# An antibody Fv against YdcR, edit by edit

An arginine on a helix of YdcR stood out in this binding site, lying among acidic residues just before a loop that carried another arginine. The target was this putative HTH-type transcriptional regulator from Variovorax sp. PBL-H6, or possibly one domain of it.

Target sequence: MPLGSAFPSPLPRATLAGYKAAAMDAVRECFSRATRASSPEGGYFLWLQLPRSVDALALHRLALACNITLAPGQIFSTDRCFTHCVRINFGDGADPRFASALRTVGELVTQLSTN

Starting Fv: VH: DVQLQESGPSLVKPSQTLSLTCSVTGDSVSLYQWSWIRKFPGNRLEYMGFVDRSGNSDYNPSLKSRISITRDTSKNQYYLDLNSVTTEDTATYYCANGNFSYWGQGTLVTVSA VL: DIVLTQSPATLSVTPGNSVSLSCRASQSVDDDLHWYQQKSHESPRLLIKYASVLVSGIPSRFSGSGSGTDFTLSINSVETEDFGMYFCQQDNSILVTFGGGTKLEIK

Backbone model:
């Protein structure tokens, strides 16, 4: 599941709002409540700030073993500013595996947080 | 499919500890975040705090010194303890999931001498 | 704390007419604003999530709009089962807050 895709699909505003809602629901249910999410209005992406104990590259490597591709924050900065962040593309929210992929990532975050 | 049910005393004396239980059916309490909310006379709702999937809790700062929210995954339950109650703590107490799409039925707790 | 101010406090309406309920936030909450209905002796019921997304099973006469600080819940052609309390809630911050509510009552 390519949660880290950089290329948004063109979608009606109402459909995109529904996909964003589903992504936020999964984050609120499956990620630590310390996780902060942000998105530009009308955008296709969520930015998740993970707990400080979670390295986004380590999370990405574990997610790849589950066939989930992330966009770890390290790829967006040369100065280590986003090492505990991931970007999620919710433009593919129609894929029936989208919510389960986010649930799996939330479980991996929990595993990394408790080590 | 998830159902929440509050249980505990309906009457508590001032200075005592209010202890409530939320029983969860339909899914494991360990998979999600869980919250307590209360509604005062006069319809004001107050978020009290949560316990997360790691078992860590965080609380409304107004209650931080006297509140505890915990869980027991073997019983599929989570709990509210509110210490040193006063008549100002008289309210209907609700348990709810992390996105507030499921609520218990609520339990009225009266604090009086 | 993010304060949510709902107006009016009470709204009297004849069934069949349309109404709008207001929620104003003390600072931007983006679209992290949700609407609930609560009837007497019942638990809150989620109607609208993320400002404008209608919850499955909620009648289409309910709709939500707004972003940032100003939000509106609209009910087209109010039905008798719609009378009760309506609350807005934000979770843009870790500390969740609720509005003071609007009572919708029969005129």
């Amino acid at each position: 599941m390519p949660l880290g895709s950089a290329f948004p699909s063109p979608l009606p505003r109402a459909t995109l709002a529904g996909y964003k809602a589903a992504a936020m629901d999964a984050v609120r249910e499956c990620f630590s409540r310390a996780t902060r999410a942000s998105s530009p209005e009308g955008g296709y992406f969520l930015w998740l700030q993970l707990p400080r104990s979670v390295d986004a590259l380590a999370l990405h490597r574990l997610a790849l073993a589950c066939n989930i591709t992330l966009a770890p924050g390290q790829i967006f900065s040369t100065d280590r500013c986003f090492t505990h962040c991931v970007r999620i593309n919710f433009g593919d929210g129609a894929d029936p595996r989208f919510a389960s992929a986010l649930r799996t990532v939330g479980e991996l975050v929990t595993q990394l947080s408790t080590n | 499919d998830v159902q929440l049910q509050e249980s505990g005393p309906s009457l508590v004396k001032p200075s005592q500890t209010l202890s409530l239980t939320c029983s969860v059916t339909g899914d494991s309490v360990s998979l999600y975040q869980w919250s307590w909310i209360r509604k005062f006379p006069g319809n004001r709702l107050e978020y009290m705090g949560f316990v997360d999937r790691s078992g860590n809790s965080d609380y409304n700062p107004s209650l931080k010194s006297r509140i505890s929210i915990t869980r027991d995954t073997s019983k599929n339950q989570y709990y509210l303890d509110l210490n040193s109650v006063t008549t100002e703590d008289t309210a209907t107490y609700y348990c709810a999931n992390g996105n507030f799409s499921y609520w218990g039925q609520g339990t009225l707790v009266t604090v009086s001498a | 704390d993010i304060v949510l101010t709902q107006s009016p406090a009470t709204l009297s309406v004849t069934p069949g007419n349309s109404v709008s309920l207001s929620c104003r936030a003390s600072q931007s909450v983006d679209d992290d604003l949700h609407w609930y209905q609560q009837k007497s002796h019942e638990s809150p019921r989620l109607l609208i999530k993320y400002a404008s997304v209608l919850v499955s099973g909620i009648p289409s006469r309910f709709s939500g709009s707004g972003s940032g600080t100003d939000f509106t819940l609209s009910i087209n052609s109010v039905e008798t089962e719609d009378f009760g309390m309506y609350f807005c809630q934000q979770d843009n911050s870790i500390l969740v807050t609720f509005g003071g509510g609007t009572k919708l009552e029969i005129k």

All structures and outcomes here came from computation, and no affinity was measured. H: and L: mark the binder's heavy and light chains, and unprefixed residues belong to the target. Numbering runs sequentially along each chain.

The helical arginine was R28. Initially, the light chain met it and nearby K20, A21, M24 and D25, while the heavy chain covered R28 to R33 and reached R103 and E107. A script made each mutant from the best design so far.

## 1. H:G98Q/L:D91P

H:G98 in CDR-H3 grazed E29 and R33, while L:D91 in CDR-L3 lay against R28 and formed a salt bridge with it. With both edits, binding was expected to increase over the starting design, and both were carried forward.

H:Q98 brushed R28 and E29, L:P91 still lay against R28, and the H:Q33 backbone gained a hydrogen bond to E29. The salt bridge seemed dispensable, though neither edit could be credited alone.

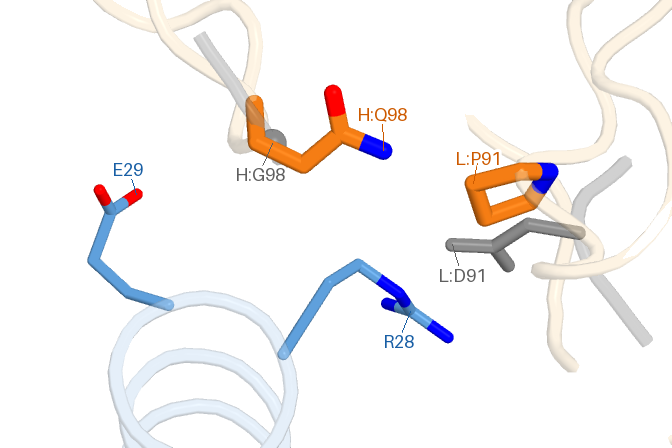
L:D91P and H:G98Q near R28 and E29, with old side chains in gray, new ones in orange and target residues in blue. In every panel, a dashed line is a polar contact in that particular model; some don't hold up in repeat predictions, and the text doesn't count them.

## 2. H:R53E

H:R53 in CDR-H2 hydrogen-bonded to the C30 backbone and paired with E107, despite sitting near the like charge of R103. The edit probably impaired binding severely.

No reliable pose emerged. Glutamate cannot donate a hydrogen bond to a backbone carbonyl, and it may also have repelled E107.

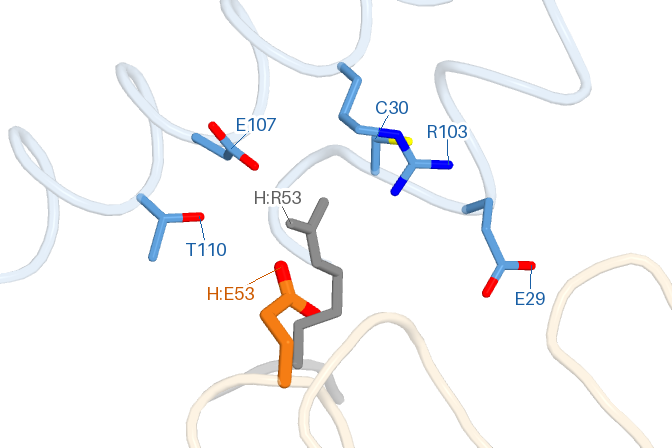
H:R53E laid onto the earlier design's pose, near E29, C30, R103 and E107.

## 3. L:N92Y

L:N92 in CDR-L3 had no lasting contact with the target. Against the best design so far, the edit raised predicted affinity, and it was kept.

The tyrosine made no consistent contact either, so the contacts did not explain the gain.

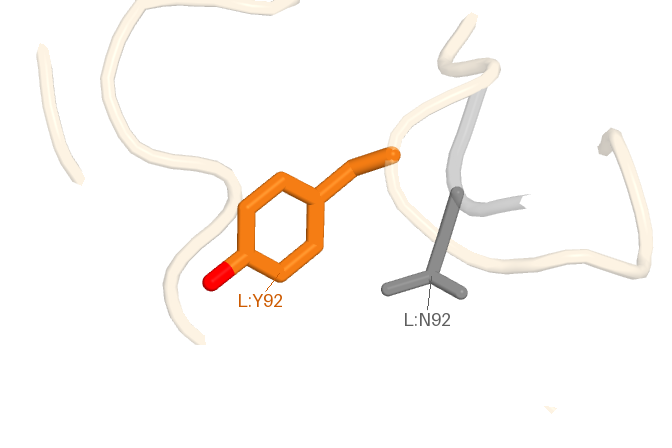
L:N92Y, with no target residue close enough to be drawn.

## 4. H:Y32T

H:Y32 in CDR-H1 rested against E29. The prediction flagged a possible affinity loss, and the tyrosine stayed.

Threonine still met E29, and H:Q98 gained contacts with R28 and E29, but H:Q33 lost its hydrogen bonds to those residues. The aromatic ring may have helped position its neighbor.

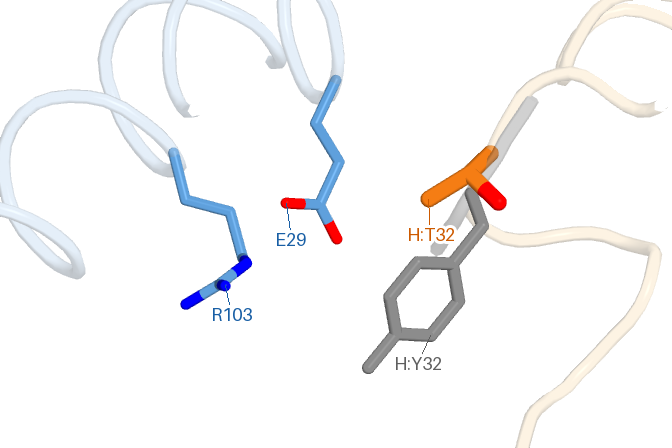
H:Y32T beside E29 and R103.

## 5. H:L31F/H:R53Y

H:L31 in CDR-H1 hydrogen-bonded to R103 through its backbone, while H:R53 engaged C30 and E107. With these edits, modelled binding came out far weaker than for the best design so far.

The mutant could not be placed with confidence. Losing the arginine was a plausible cause, given mutant 2, but the phenylalanine may have contributed.

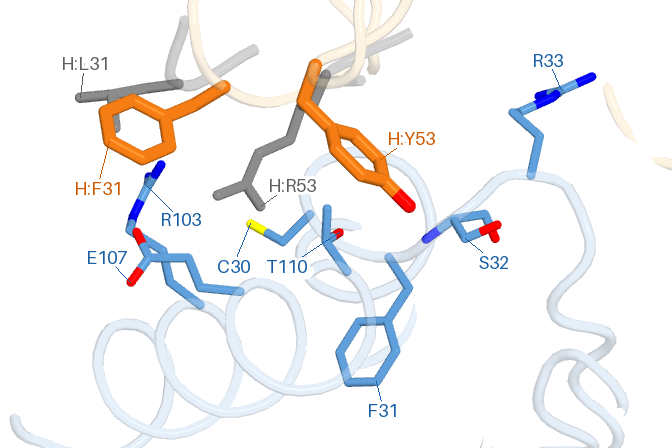
H:R53Y and H:L31F laid onto the earlier design's pose, near C30, R33, R103 and E107.

## 6. H:R53L/L:Y50V

H:R53 again gave way, along with L:Y50 of CDR-L2, which covered A21, M24 and D25 and hydrogen-bonded to D25 and R28. Swapping in leucine and valine left a weaker predicted binder.

H:L53 only packed against C30, and L:V50 against A21 and M24. New contacts from H:N97 and H:Q98 apparently could not replace the lost polar interactions, although the cost could not be divided between the edits.

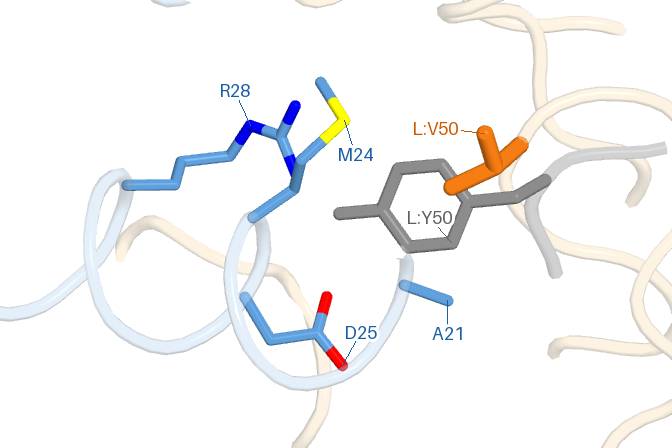
L:Y50V beside A21, M24, D25 and R28.

## 7. H:Q33E/L:D32M

H:Q33 in CDR-H1 hydrogen-bonded to the backbones of R28, E29 and F31, and L:D32 in CDR-L1 formed a salt bridge with R28. Once both were replaced, binding was expected to fall steeply.

There was no dependable pose to inspect. Glutamate lacks glutamine's donor group and methionine cannot pair with arginine, so either edit, or both, might have been responsible.

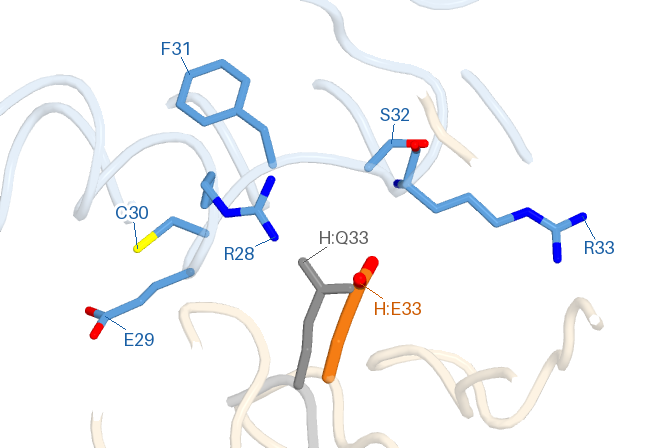
H:Q33E beside the target stretch from R28 to R33.

## 8. H:L31R

H:L31 made its hydrogen bond to R103 through the backbone. The edit probably made little difference to computed binding, and leucine was retained.

Arginine only skimmed R103, while the H:Q33 backbone and H:N97 lost hydrogen bonds to E29. Those particular bonds seemed to matter little.

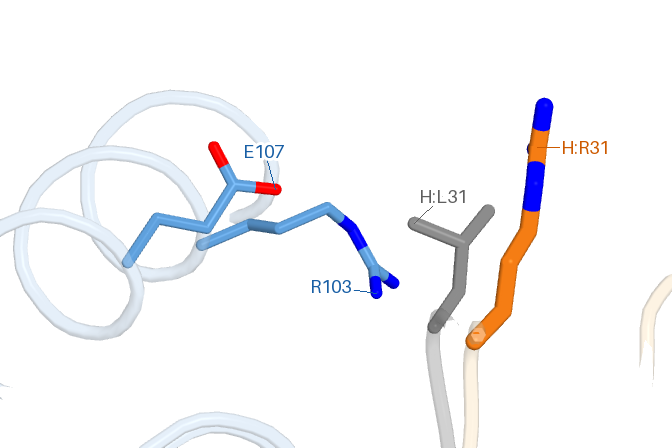
H:L31R near R103 and E107.

## 9. L:V53R

L:V53 in CDR-L2 sat against A17 and A21. With the best design so far as the baseline, the edit lowered predicted affinity.

Arginine made only glancing contact with A14, A17, G18 and A21, although H:Q98 and L:S93 gained contacts with R33. This small, nonpolar patch offered no partner for a charge and likely suited compact valine better.

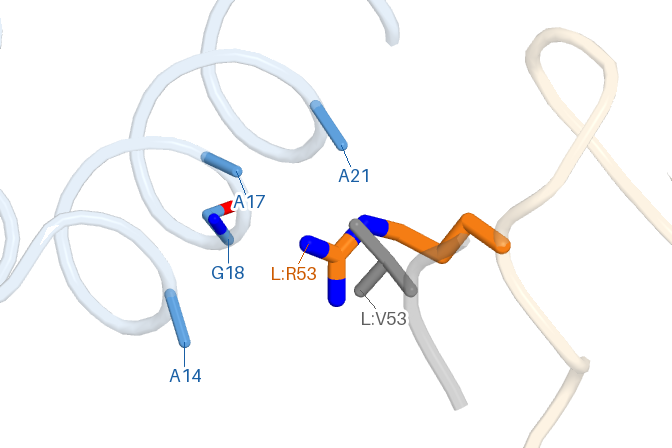
L:V53R beside A14, A17, G18 and A21.

## 10. L:D31K

L:D31 in CDR-L1 formed a salt bridge with K20. The model flagged a possible drop in affinity, so aspartate stayed.

Lysine paired with E41 instead. That new bridge may not have offset the cost of putting a positive charge near K20.

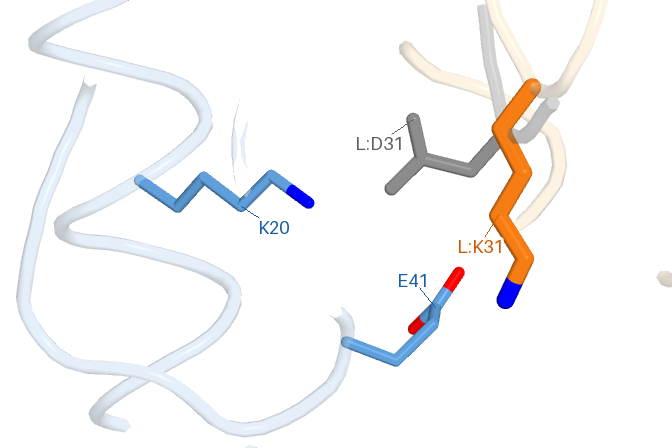
L:D31K with K20 and E41.

## 11. H:Q33D

H:Q33 hydrogen-bonded to the backbones of R28, E29 and F31, and its own backbone bonded to E29. With aspartate there, predicted binding came out stronger, and this became the best design so far.

The pose shifted. H:D33 lay against S32 and hydrogen-bonded to the R33 backbone, H:D52 engaged S32, and H:R53 gave up its E107 salt bridge while gaining a bond to the R28 backbone. The H:N97 bond to E29 and the L:V53 contact with A17 also disappeared. The short aspartate seemed to favor a different grip on the loop, with arginine taking over glutamine's role as a donor.

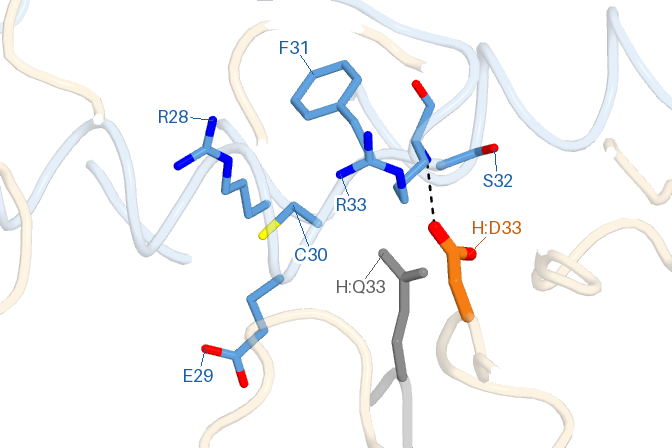
H:Q33D beside R28, E29, C30, F31, S32 and R33.

## 12. L:D31N

In the shifted pose, L:D31 both packed against K20 and paired with its charge. Swapping in asparagine left modelled binding about level, and the edit was not adopted.

Asparagine only brushed K20, A21 and M24. Together with mutant 10, this suggested that avoiding a positive charge mattered more than keeping the salt bridge.

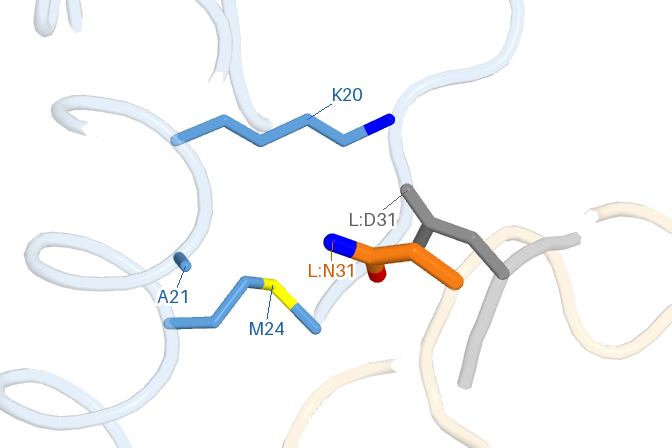
L:D31N near K20, A21 and M24.

## 13. H:D52S/L:I94V

H:D52 in CDR-H2 packed against and hydrogen-bonded to S32, while the backbone of L:I94 in CDR-L3 bonded to R33. With both shortened, binding was expected to decrease sharply.

L:V94 kept its backbone bond and L:V53 gained packing on A21, but H:S52 lost steady contact and H:R53 let go of the R28 backbone. This pointed toward H:D52S, though neither edit was tested alone.

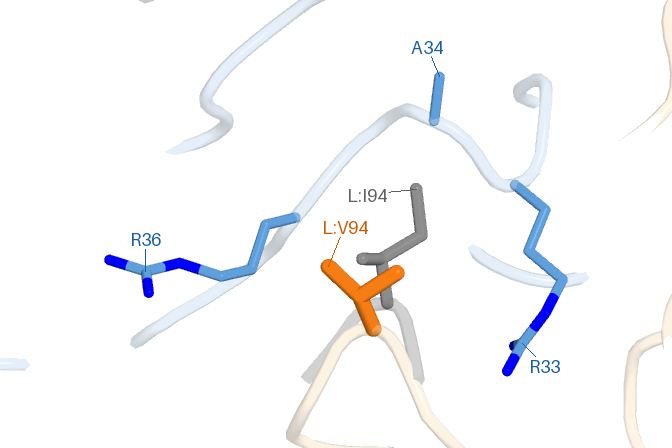
L:I94V near R33, A34 and R36.

## 14. L:K49A

L:K49, a framework residue just before CDR-L2, formed a salt bridge with D25. The edit probably weakened binding greatly, according to the model.

Alanine had no lasting target contact, and no other contacts changed. The lysine's reach and charge therefore appeared to provide an important anchor.

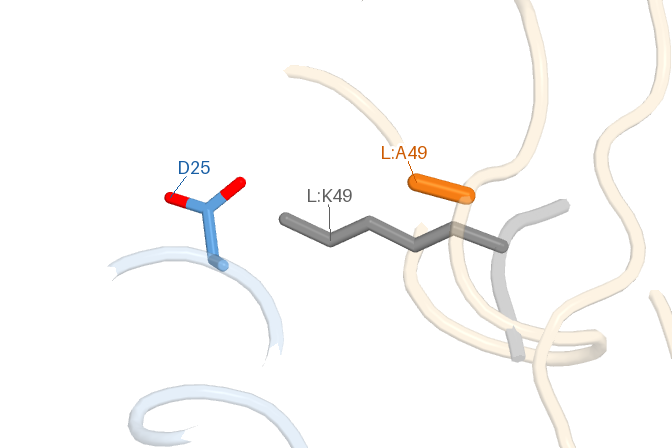
L:K49A opposite D25.

## 15. H:S54F/L:D31E

H:S54 in CDR-H2 lightly touched T110, S113 and T114, while L:D31 packed and paired with K20. Relative to the best design so far, the pair lowered predicted affinity.

H:F54 pressed against S32, T110 and S113, and L:E31 kept the salt bridge without the packing. A large ring may have suited these small polar residues poorly, but its effect was not separated from the glutamate's.

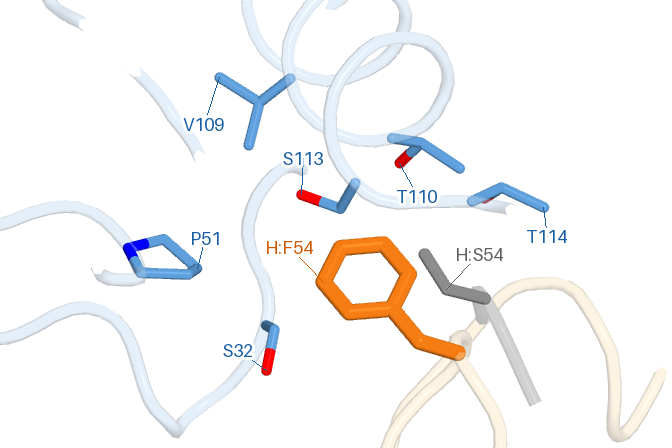
H:S54F near S32, T110, S113 and T114.

## 16. H:D33Q/L:L95P

H:D33 contacted S32 and the R33 backbone, while L:L95 in CDR-L3 only grazed R33. The prediction flagged a possible large loss of affinity.

No convincing pose was found. Restoring glutamine alone would have recreated mutant 3, which did have a pose, so the proline likely caused the further damage, perhaps by distorting CDR-L3.

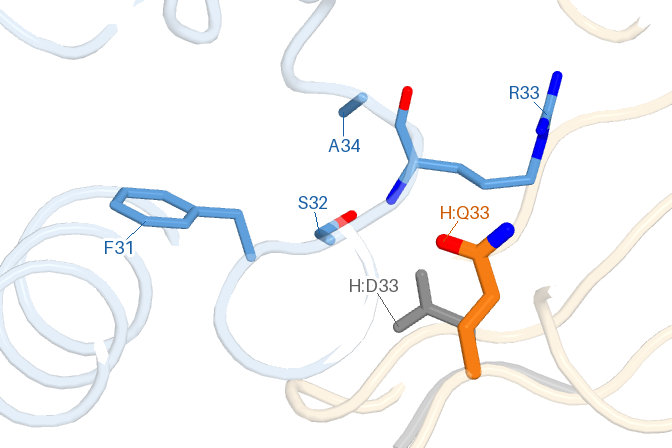
H:D33Q laid onto the earlier design's pose, near F31, S32, R33 and A34.

## 17. L:S93M

L:S93 in CDR-L3 hydrogen-bonded to R33 and R36 through its backbone. With methionine, computed binding came out much weaker than for the best design so far.

L:M93 only brushed those arginines. H:D33 gained packing on R33, but H:D52 lost its packing on S32, and both H:R53 and L:Y50 lost hydrogen bonds to R28. The larger side chain may have displaced the loop's backbone and unsettled both chains.

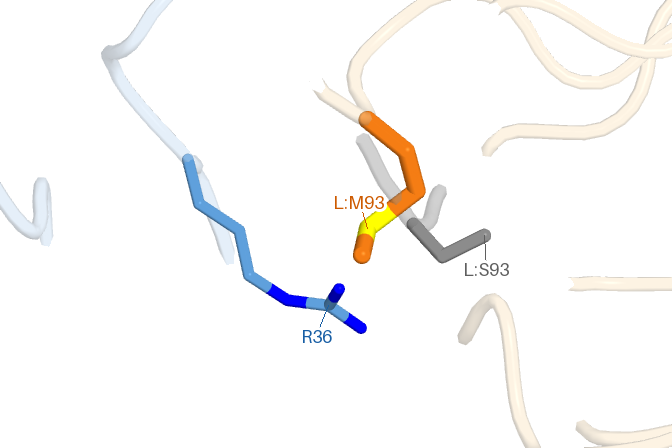
L:S93M near R36.

## What the predictions favored

The best design overall was mutant 11, carrying H:Q33D/H:G98Q/L:D91P/L:N92Y. Its predicted binding was far better than that of the start, with moderate confidence in the interface.

Final Fv: VH: DVQLQESGPSLVKPSQTLSLTCSVTGDSVSLYDWSWIRKFPGNRLEYMGFVDRSGNSDYNPSLKSRISITRDTSKNQYYLDLNSVTTEDTATYYCANQNFSYWGQGTLVTVSA VL: DIVLTQSPATLSVTPGNSVSLSCRASQSVDDDLHWYQQKSHESPRLLIKYASVLVSGIPSRFSGSGSGTDFTLSINSVETEDFGMYFCQQPYSILVTFGGGTKLEIK

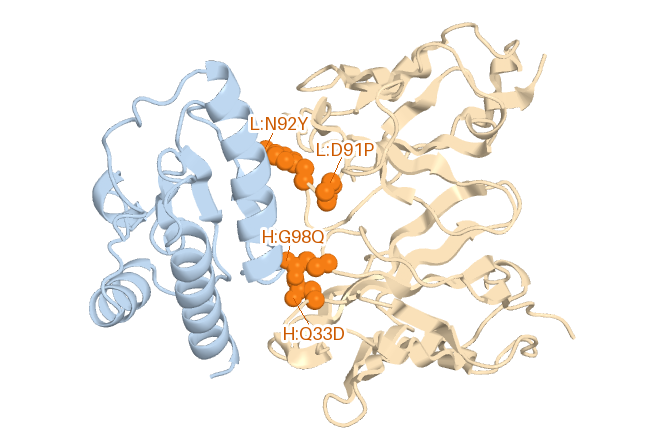
The whole final complex, with the target in pale blue, the binder in pale orange and side chains that differ from the start as orange spheres.

Along the helix, the predictions favored a long positive side chain at L:49 for D25 and a compact nonpolar one at L:53. L:Y50 supplied a ring and hydroxyl for the surface from A21 to R28, and L:D32 paired with R28, though neither was tested alone. L:D30 and L:D31 faced K20, where neutral asparagine was also tolerated at L:31.

Around the loop, they favored tyrosine at H:32 against E29, short acids at H:33 and probably H:52 beside S32, and arginine at H:53 to bond to the backbone from R28 to F31. H:F50 packed against R33. The backbone of L:91 to L:94 held R33 and R36, with tyrosine preferred at L:92 and small serine at L:93.

The predictions argued against positive charges at L:31 or L:53, bulk at L:93, proline at L:95, and removing L:K49 or H:R53.